Designing a minibinder against a Lon N-terminal domain-containing protein

Our target is a Lon N-terminal domain-containing protein from Bacteriovoracaceae, or possibly one domain of it: MKHSFPTLYLFNNVFFPQTVIPLTVNDGISKDVLLECYEQGQHLAFYHPSLRANKIGTVGRILLLEHNDDKSMTVLVQGLARVKLLIQEQHLPFPIFQVEDYFDVQDQAVILDDSVGRLHVILENWLNRHITSTKERERFLKEMNSPTRLINNLCLLVLKDVELKEIFLTSVSLSERIRMMDALLRGKAPEIEDTAMSEAIKNFERLEPDTDIKNAI

Our starting design is a minibinder of 66 residues: MRKRSTDEERERAREESEALYSQLKVAFYMMARDGGFSDAEIRRIASRWFRQLNEQYRRAMEEIDR

Predicted structure:
């Protein structure tokens, strides 16, 4: 069944299901949409505009909201599910899109336990470098209890290139996303025939030649 | 549809709250790294947001008890 959602454009990031992110907005329209959705308990779609023909976004809900001193607004958003944006039913004052669910296709390929294991270790190492509390690291890792949760959170935390994030968001093959992330984070060329993903990985290496997360913070 | 026991509902609500706490810690890291928030700003926001999560948890437990 198709639904319609208020849609917030994300120009500098891609939002994923089963992740939780902070988001700060400054413009009055975005603040009004977020505040209304928060007060009504209404879900909304998040979409990174691109030149790609297939418009894929993520429906989420607002968990927490803060009015900052500089009049900006920061929200904590939980991603729920991917959607394909269809007809734009409203342009002003903010976009409203009709959407449909965007599911993975049935995947004949086997997801290798070794690849999932390596990705889990990579996330653990990332957390060890960036989160000082052992209790909070262990709790976060415990929540990574499926390959889908793991890949989406790696996309959130480890990838920096927005176009690469979009390629992972729009991929309908979980096995391909796992293989591609495993290859990417080990510095290997992908073994997948997805040309768009292969090109994005090559571009990622040019834009961020060191794939290790530096000591940011 | 099978009705869950009150004890199962309480445990699920606690687990969901604990998961949100851990995800909130990672969100504060992202605000410091990517959002340009100072440590003082993060501590202020954290105080308010942990209080809101505690209130959400309390309300969820009261709803289960009705």
């Amino acid at each position: 069944m198709k639904h319609s959602f208020p849609t917030l454009y994300l120009f500098n990031n891609v939002f994923f299901p089963q992740t939780v992110i902070p988001l700060t907005v400054n413009d009055g329209i975005s603040k009004d949409v977020l505040l209304e959705c928060y007060e009504q308990g209404q879900h909304l779609a998040f979409y990174h505009p691109s030149l790609r023909a297939n418009k894929i976004g993520t429906v989420g809900r607002i968990l927490l909201l803060e009015h900052n001193d500089d009049k900006s607004m920061t929200v904590l958003v939980q991603g729920l599910a991917r959607v394909k944006l269809l007809i734009q039913e409203q342009h002003l004052p903010f976009p409203i899109f009709q959407v449909e669910d965007y599911f993975d296709v049935q995947d004949q390929a086997v997801i290798l336990d070794d690849s999932v294991g390596r990705l889990h270790v990579i996330l653990e190492n990332w957390l060890n470098r960036h989160i000082t509390s052992t209790k909070e690291r262990e709790r976060f890792l415990k929540e990574m209890n499926s390959p889908t949760r793991l890949i989406n959170n790696l996309c959130l935390l480890v990838l920096k290139d927005v176009e690469l994030k979009e390629i992972f968001l729009t991929s309908v093959s979980l096995s391909e996303r796992i293989r591609m992330m495993d290859a990417l984070l080990r510095g290997k060329a992908p073994e997948i025939e997805d040309t768009a993903m292969s090109e994005a990985i090559k571009n990622f290496e040019r834009l961020e030649p060191d794939t290790d997360i530096k000591n940011a913070i | 549809m099978r009705k869950r026991s009150t004890d199962e509902e309480r445990e699920r609500a606690r687990e969901e709250s604990e998961a949100l706490y851990s995800q909130l810690k990672v969100a504060f890291y992202m605000m410091a790294r990517d959002g340009g928030f100072s440590d003082a700003e993060i501590r202020r926001i954290a105080s308010r947001w942990f209080r809101q999560l505690n209130e959400q948890y309390r309300r969820a437990m009261e709803e289960i008890d009705r």

Let us begin with the site. On one side, target strands present V20, P22, L64 and L76, with the acidic E66 nearby. On the other, target helices present W126, H130, F140, E143, L156 and L157. The binder's first helix spans both sides, while its second lies along the strand carrying L64 and E66.

Every structure and effect here comes from a computer model's assessment of the interface, not from measurement. Each trial makes substitutions in the best binder so far, which we call the template.

We start with Q52->N and L53->A in the second helix. Both original residues rest on target L64, and Q52 also hydrogen bonds to target Y38. With these substitutions in place, the binder is predicted to underperform the template. N52 only grazes L64, and A53 has no lasting contact. The shorter side chains probably cannot cover that leucine, and new contacts with target L157 and I213 do not appear to compensate. We keep the starting design.

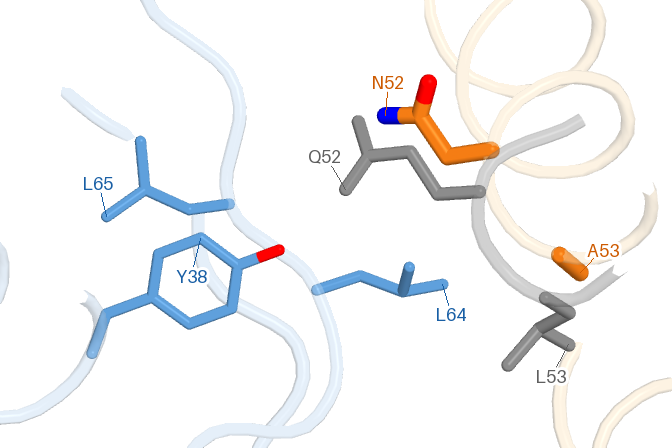
Q52->N and L53->A beside target Y38, L64 and L65, with old side chains gray, new ones orange and target residues blue. These views use one predicted model apiece and draw its polar contacts as dashes; a bond that most other predictions lack is treated as absent in the text.

Next come K25->Y and R33->E in the first helix. K25 lies against target E136, while R33 brushes target W126 and L157. In the prediction, this variant seems to bind far less strongly than the template. It has no reliable pose. Losing two positive charges may matter, but we cannot separate their effects.

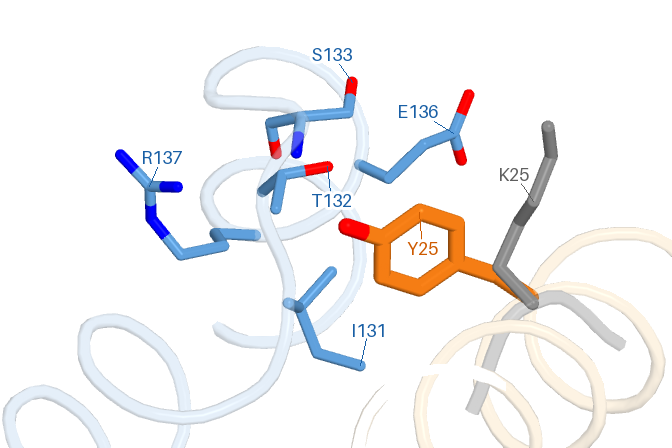
K25->Y, laid onto the template's pose, near target I131, E136 and R137.

Now we try Q52->Y alone, replacing the glutamine that meets target Y38 and L64. Modelling it suggests much poorer binding. The binder cannot be placed with confidence, perhaps because an aromatic ring is too bulky for a spot that accommodates a slender amide.

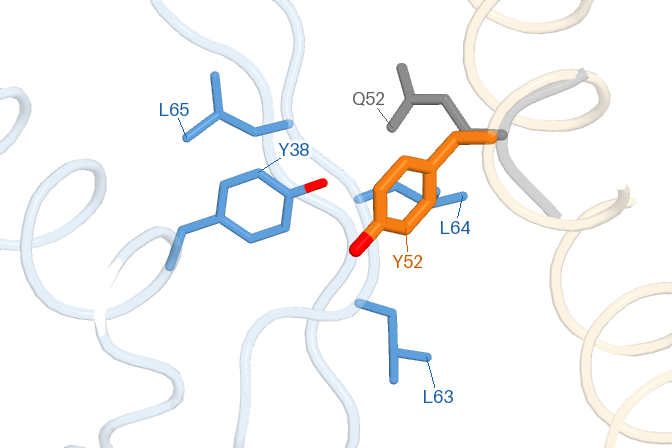
Q52->Y, laid onto the template's pose, near target Y38 and L64.

Consider S22->N with L24->D. S22 touches target R139 and F140, and L24 sits against target L64 and L76. The predicted verdict on binding is much worse. No dependable pose emerges. Burying a charge against leucines is a plausible cost, although the asparagine may contribute too.

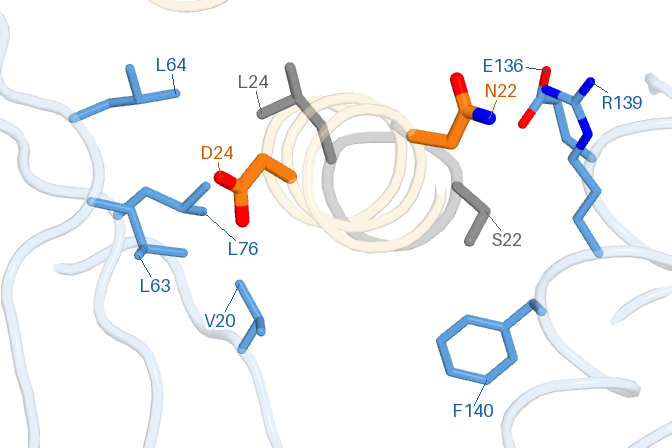
S22->N and L24->D, laid onto the template's pose, near target L64, L76, R139 and F140.

We turn to A27->L and F37->L. A27 meets target P22, and F37, in the binder's loop, meets target T74. There is reason to expect that this pair makes binding much weaker. The model finds no convincing arrangement. Leucine might crowd the proline, or it might replace the loop's aromatic ring poorly.

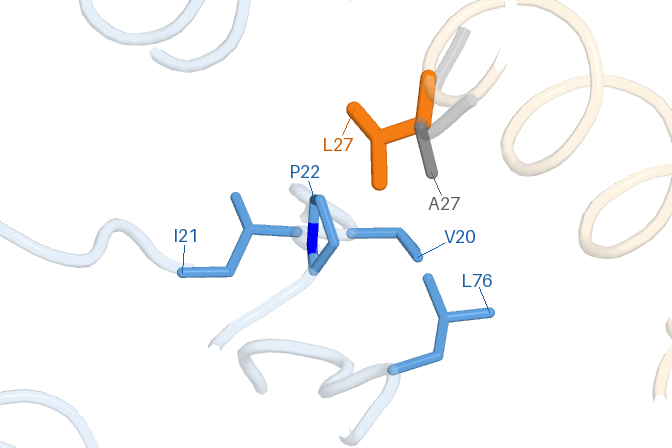
A27->L, laid onto the template's pose, near target V20, I21 and P22.

Our next pair is A32->Y and W49->H. A32 has no regular partner, whereas W49 spreads across target L64, L65, E66, T74 and L76. With both in place, the binder is predicted to fall far below the template. Its pose is uncertain. The smaller, more polar histidine probably covers the strands poorly, though the tyrosine could also be responsible.

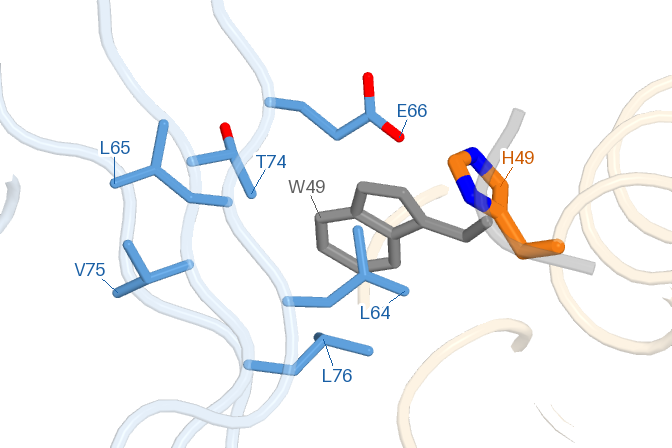
W49->H among target L64, E66, T74 and L76.

Take W49->Y by itself, changing the same tryptophan over target L64, E66 and their neighbors. This variant seems, in the model, to bind much less strongly than the template. No trustworthy pose is found. An aromatic ring alone is apparently insufficient, and the strands may need the breadth of tryptophan's fused rings.

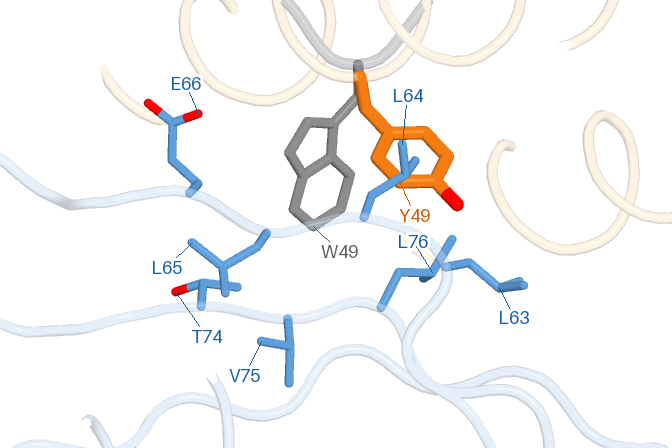
W49->Y, laid onto the template's pose, over target L64, E66, T74 and L76.

One helical turn away, I45->A changes a residue that leans on target E66. The calculation suggests far poorer binding. It leaves the binder's position unresolved. Alanine may be too short to cover the carbon stem of that glutamate.

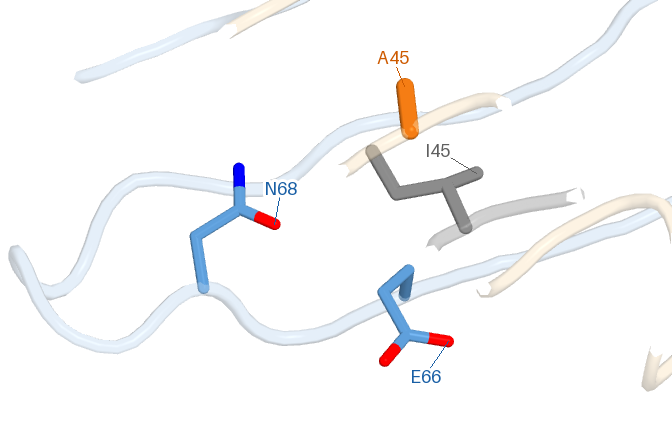
I45->A beside target E66 and N68.

At the same position, I45->F puts a ring where isoleucine meets target E66. The computed verdict is worse binding. F45 touches target E66 and T74, and binder K25 gains a salt bridge to target E136, but binder R44 loses its bridge to target D69. Fit seems to matter more here than added bulk.

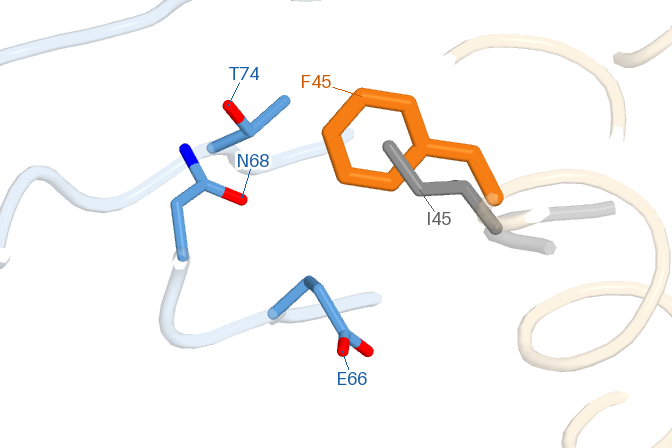
I45->F beside target E66, N68 and T74.

Now A32->L changes only the alanine that has no steady target partner. We have reason to expect much weaker binding. There is no credible pose, and the template's contacts do not explain why this position should be so sensitive.

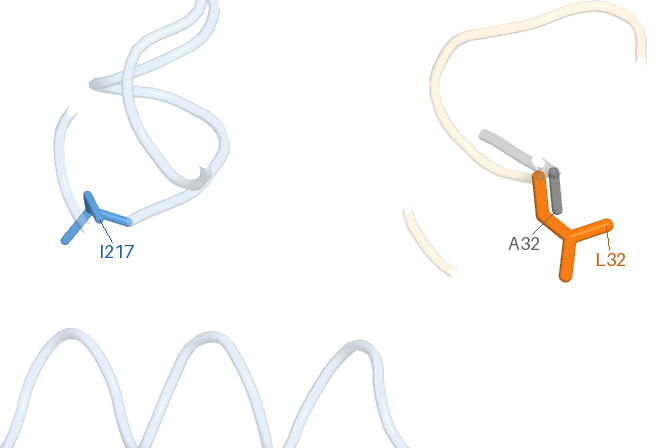
A32->L near target I217.

We then combine A32->P, at that same position, with I45->M, at the contact with target E66. With this pair in place, the binder is predicted to trail the template badly. Its placement is unreliable. Proline could disrupt the first helix, and flexible methionine may fit less snugly than branched isoleucine.

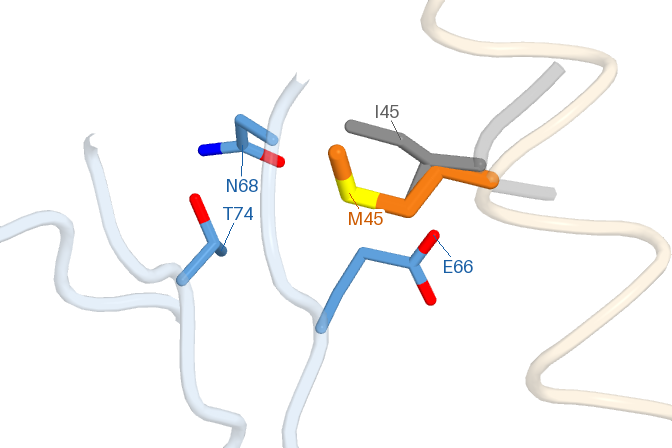
I45->M beside target E66, N68 and T74.

Next are W49->F and Q52->L. Both original residues touch target L64, with W49 extending across the strands and Q52 bonding to target Y38. It seems that predicted binding is far weaker than the template's. Again, no clear pose results. A smaller ring and the loss of a hydrogen-bonding amide could each contribute.

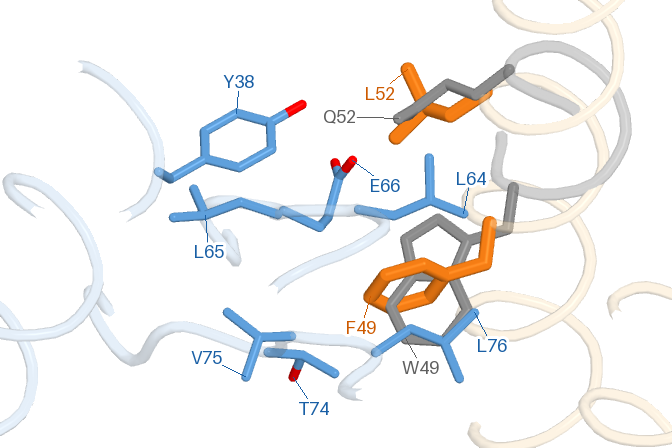
W49->F and Q52->L near target Y38, L64, E66 and L76.

Now we pair R33->K with I45->F. R33 lightly touches target W126 and L157, and I45 rests on target E66. Modelling suggests much poorer binding than the template's. The pose cannot be trusted. Since I45->F alone costs less, lysine probably adds a penalty in this combination, even though it preserves the charge.

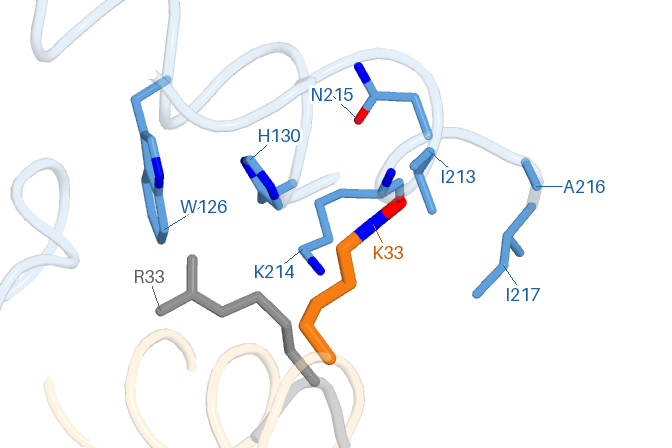
R33->K near target W126, H130 and I213.

Still working from the starting design, we try A19->E, where alanine touches target E143. The predicted verdict is improved binding. E19 keeps that contact and forms a salt bridge with target R149, which apparently outweighs having the negative E143 close by. This variant becomes the template.

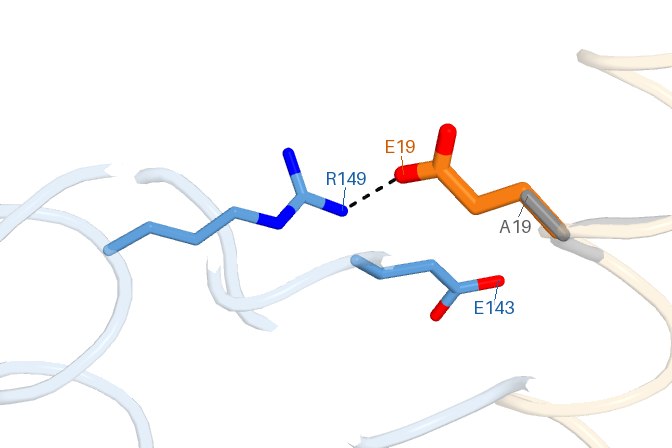
A19->E beside target E143 and R149, with the old binder laid onto the new pose.

On this template we make R33->H and E55->P. R33 now sits near the like-charged target K160, while E55 has no persistent target contact. There is reason to expect far weaker binding. Neither new residue holds a contact, the binder shifts, and its salt bridges to target R149 and D69 disappear. Proline may distort the second helix, but losing the arginine could matter as well. We keep neither substitution.

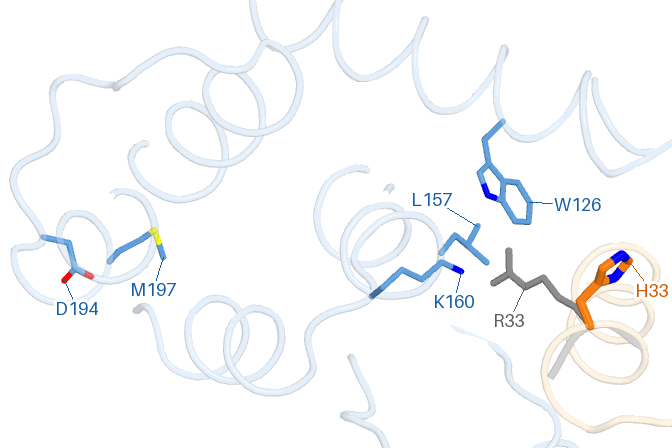
R33->H near target W126, L157 and K160.

Next, Y29->E replaces a ring lying against target H130 and I131. With it in place, the binder is predicted to underperform the template. E29 reaches the same partners, but the pose moves and binder R44 loses its bridge to target D69. A broad ring probably suits this partly nonpolar patch better than a carboxylate, and we retain tyrosine.

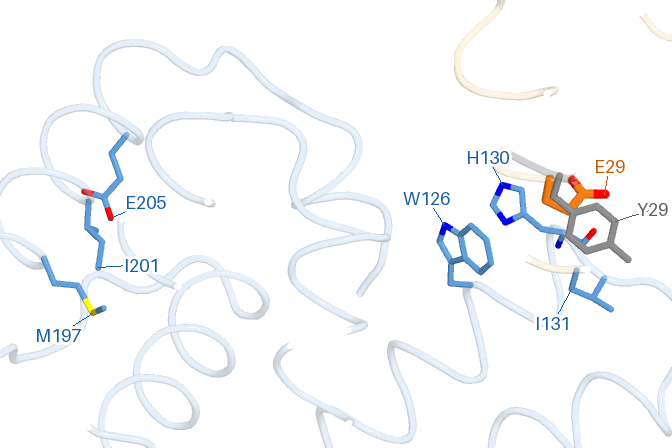
Y29->E beside target W126, H130 and I131.

Consider L24->Q with R58->S. L24 contacts target L64 and L76, and R58 has no consistent partner. In the model, this variant seems to bind much less strongly than the template. The binder shifts, Q24 trades target L64 for L63, and binder Q52 loses its hydrogen bond to target Y38. A polar group among leucines is again a likely cause, although it is not tested alone. The template stays.

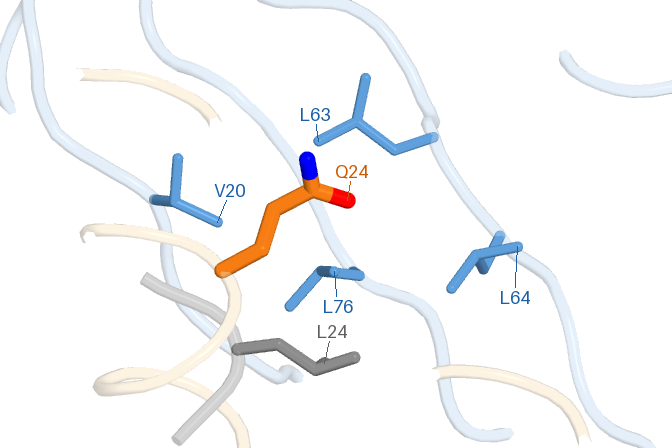
L24->Q among target V20, L63, L64 and L76.

We now try E19->F and M30->L. E19 touches target E143 and bridges to target R149, while M30 rests on target I21, P22 and L156. The calculation suggests much better binding. F19 gives up the bridge and lies against target V20, Q78 and E143, and L30 meets target P22, L156 and L157. Binder E16 gains a salt bridge to target R61 and binder L20 reaches target L63, while binder L24, A27 and W49 lose their respective contacts with L76, P22 and L65. Better nonpolar packing and relief of the repulsion at E143 may explain the gain, but we cannot credit either substitution alone. We carry both forward.

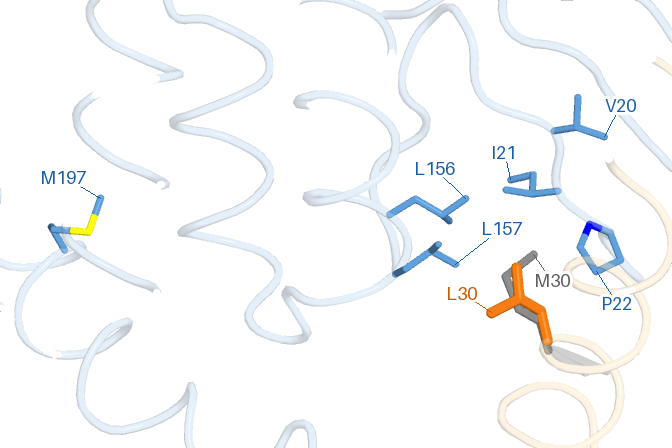
M30->L among target I21, P22, L156 and L157.

Our best design therefore carries A19->F and M30->L, and is predicted to bind far better than the start, with a confidently modelled interface: MRKRSTDEERERAREESEFLYSQLKVAFYLMARDGGFSDAEIRRIASRWFRQLNEQYRRAMEEIDR

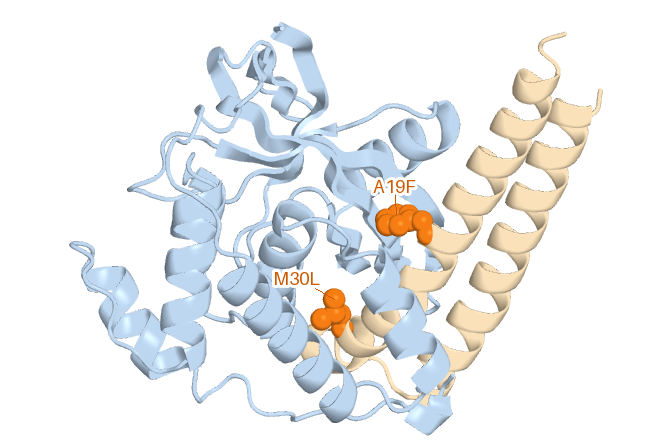
The final complex, with the target pale blue, the binder pale orange, and the A19->F and M30->L side chains as orange spheres.

So what does this target want? Along the binder's first helix, the predictions favor phenylalanine at 19, reaching toward target V20, together with leucine at 30 against target P22, L156 and L157. They favor keeping tyrosine at 29 against target H130 and I131, and a small alanine at 32. Leucine at 24 and arginine at 33 also look worth keeping, although that evidence comes from paired substitutions.

Along the second helix, the predictions favor a broad tryptophan at 49 across the target's strands, a branched isoleucine at 45 on target E66, and glutamine at 52 with leucine at 53 beside target L64. Binder R44 and R48 supply salt bridges to target D69 and E66. The changes to avoid, as far as these predictions go, are smaller rings at 49, a much smaller or larger side chain at 45, added bulk at 32 or 52, an acid at 29 and, less certainly, polar groups at 24 or proline within either helix.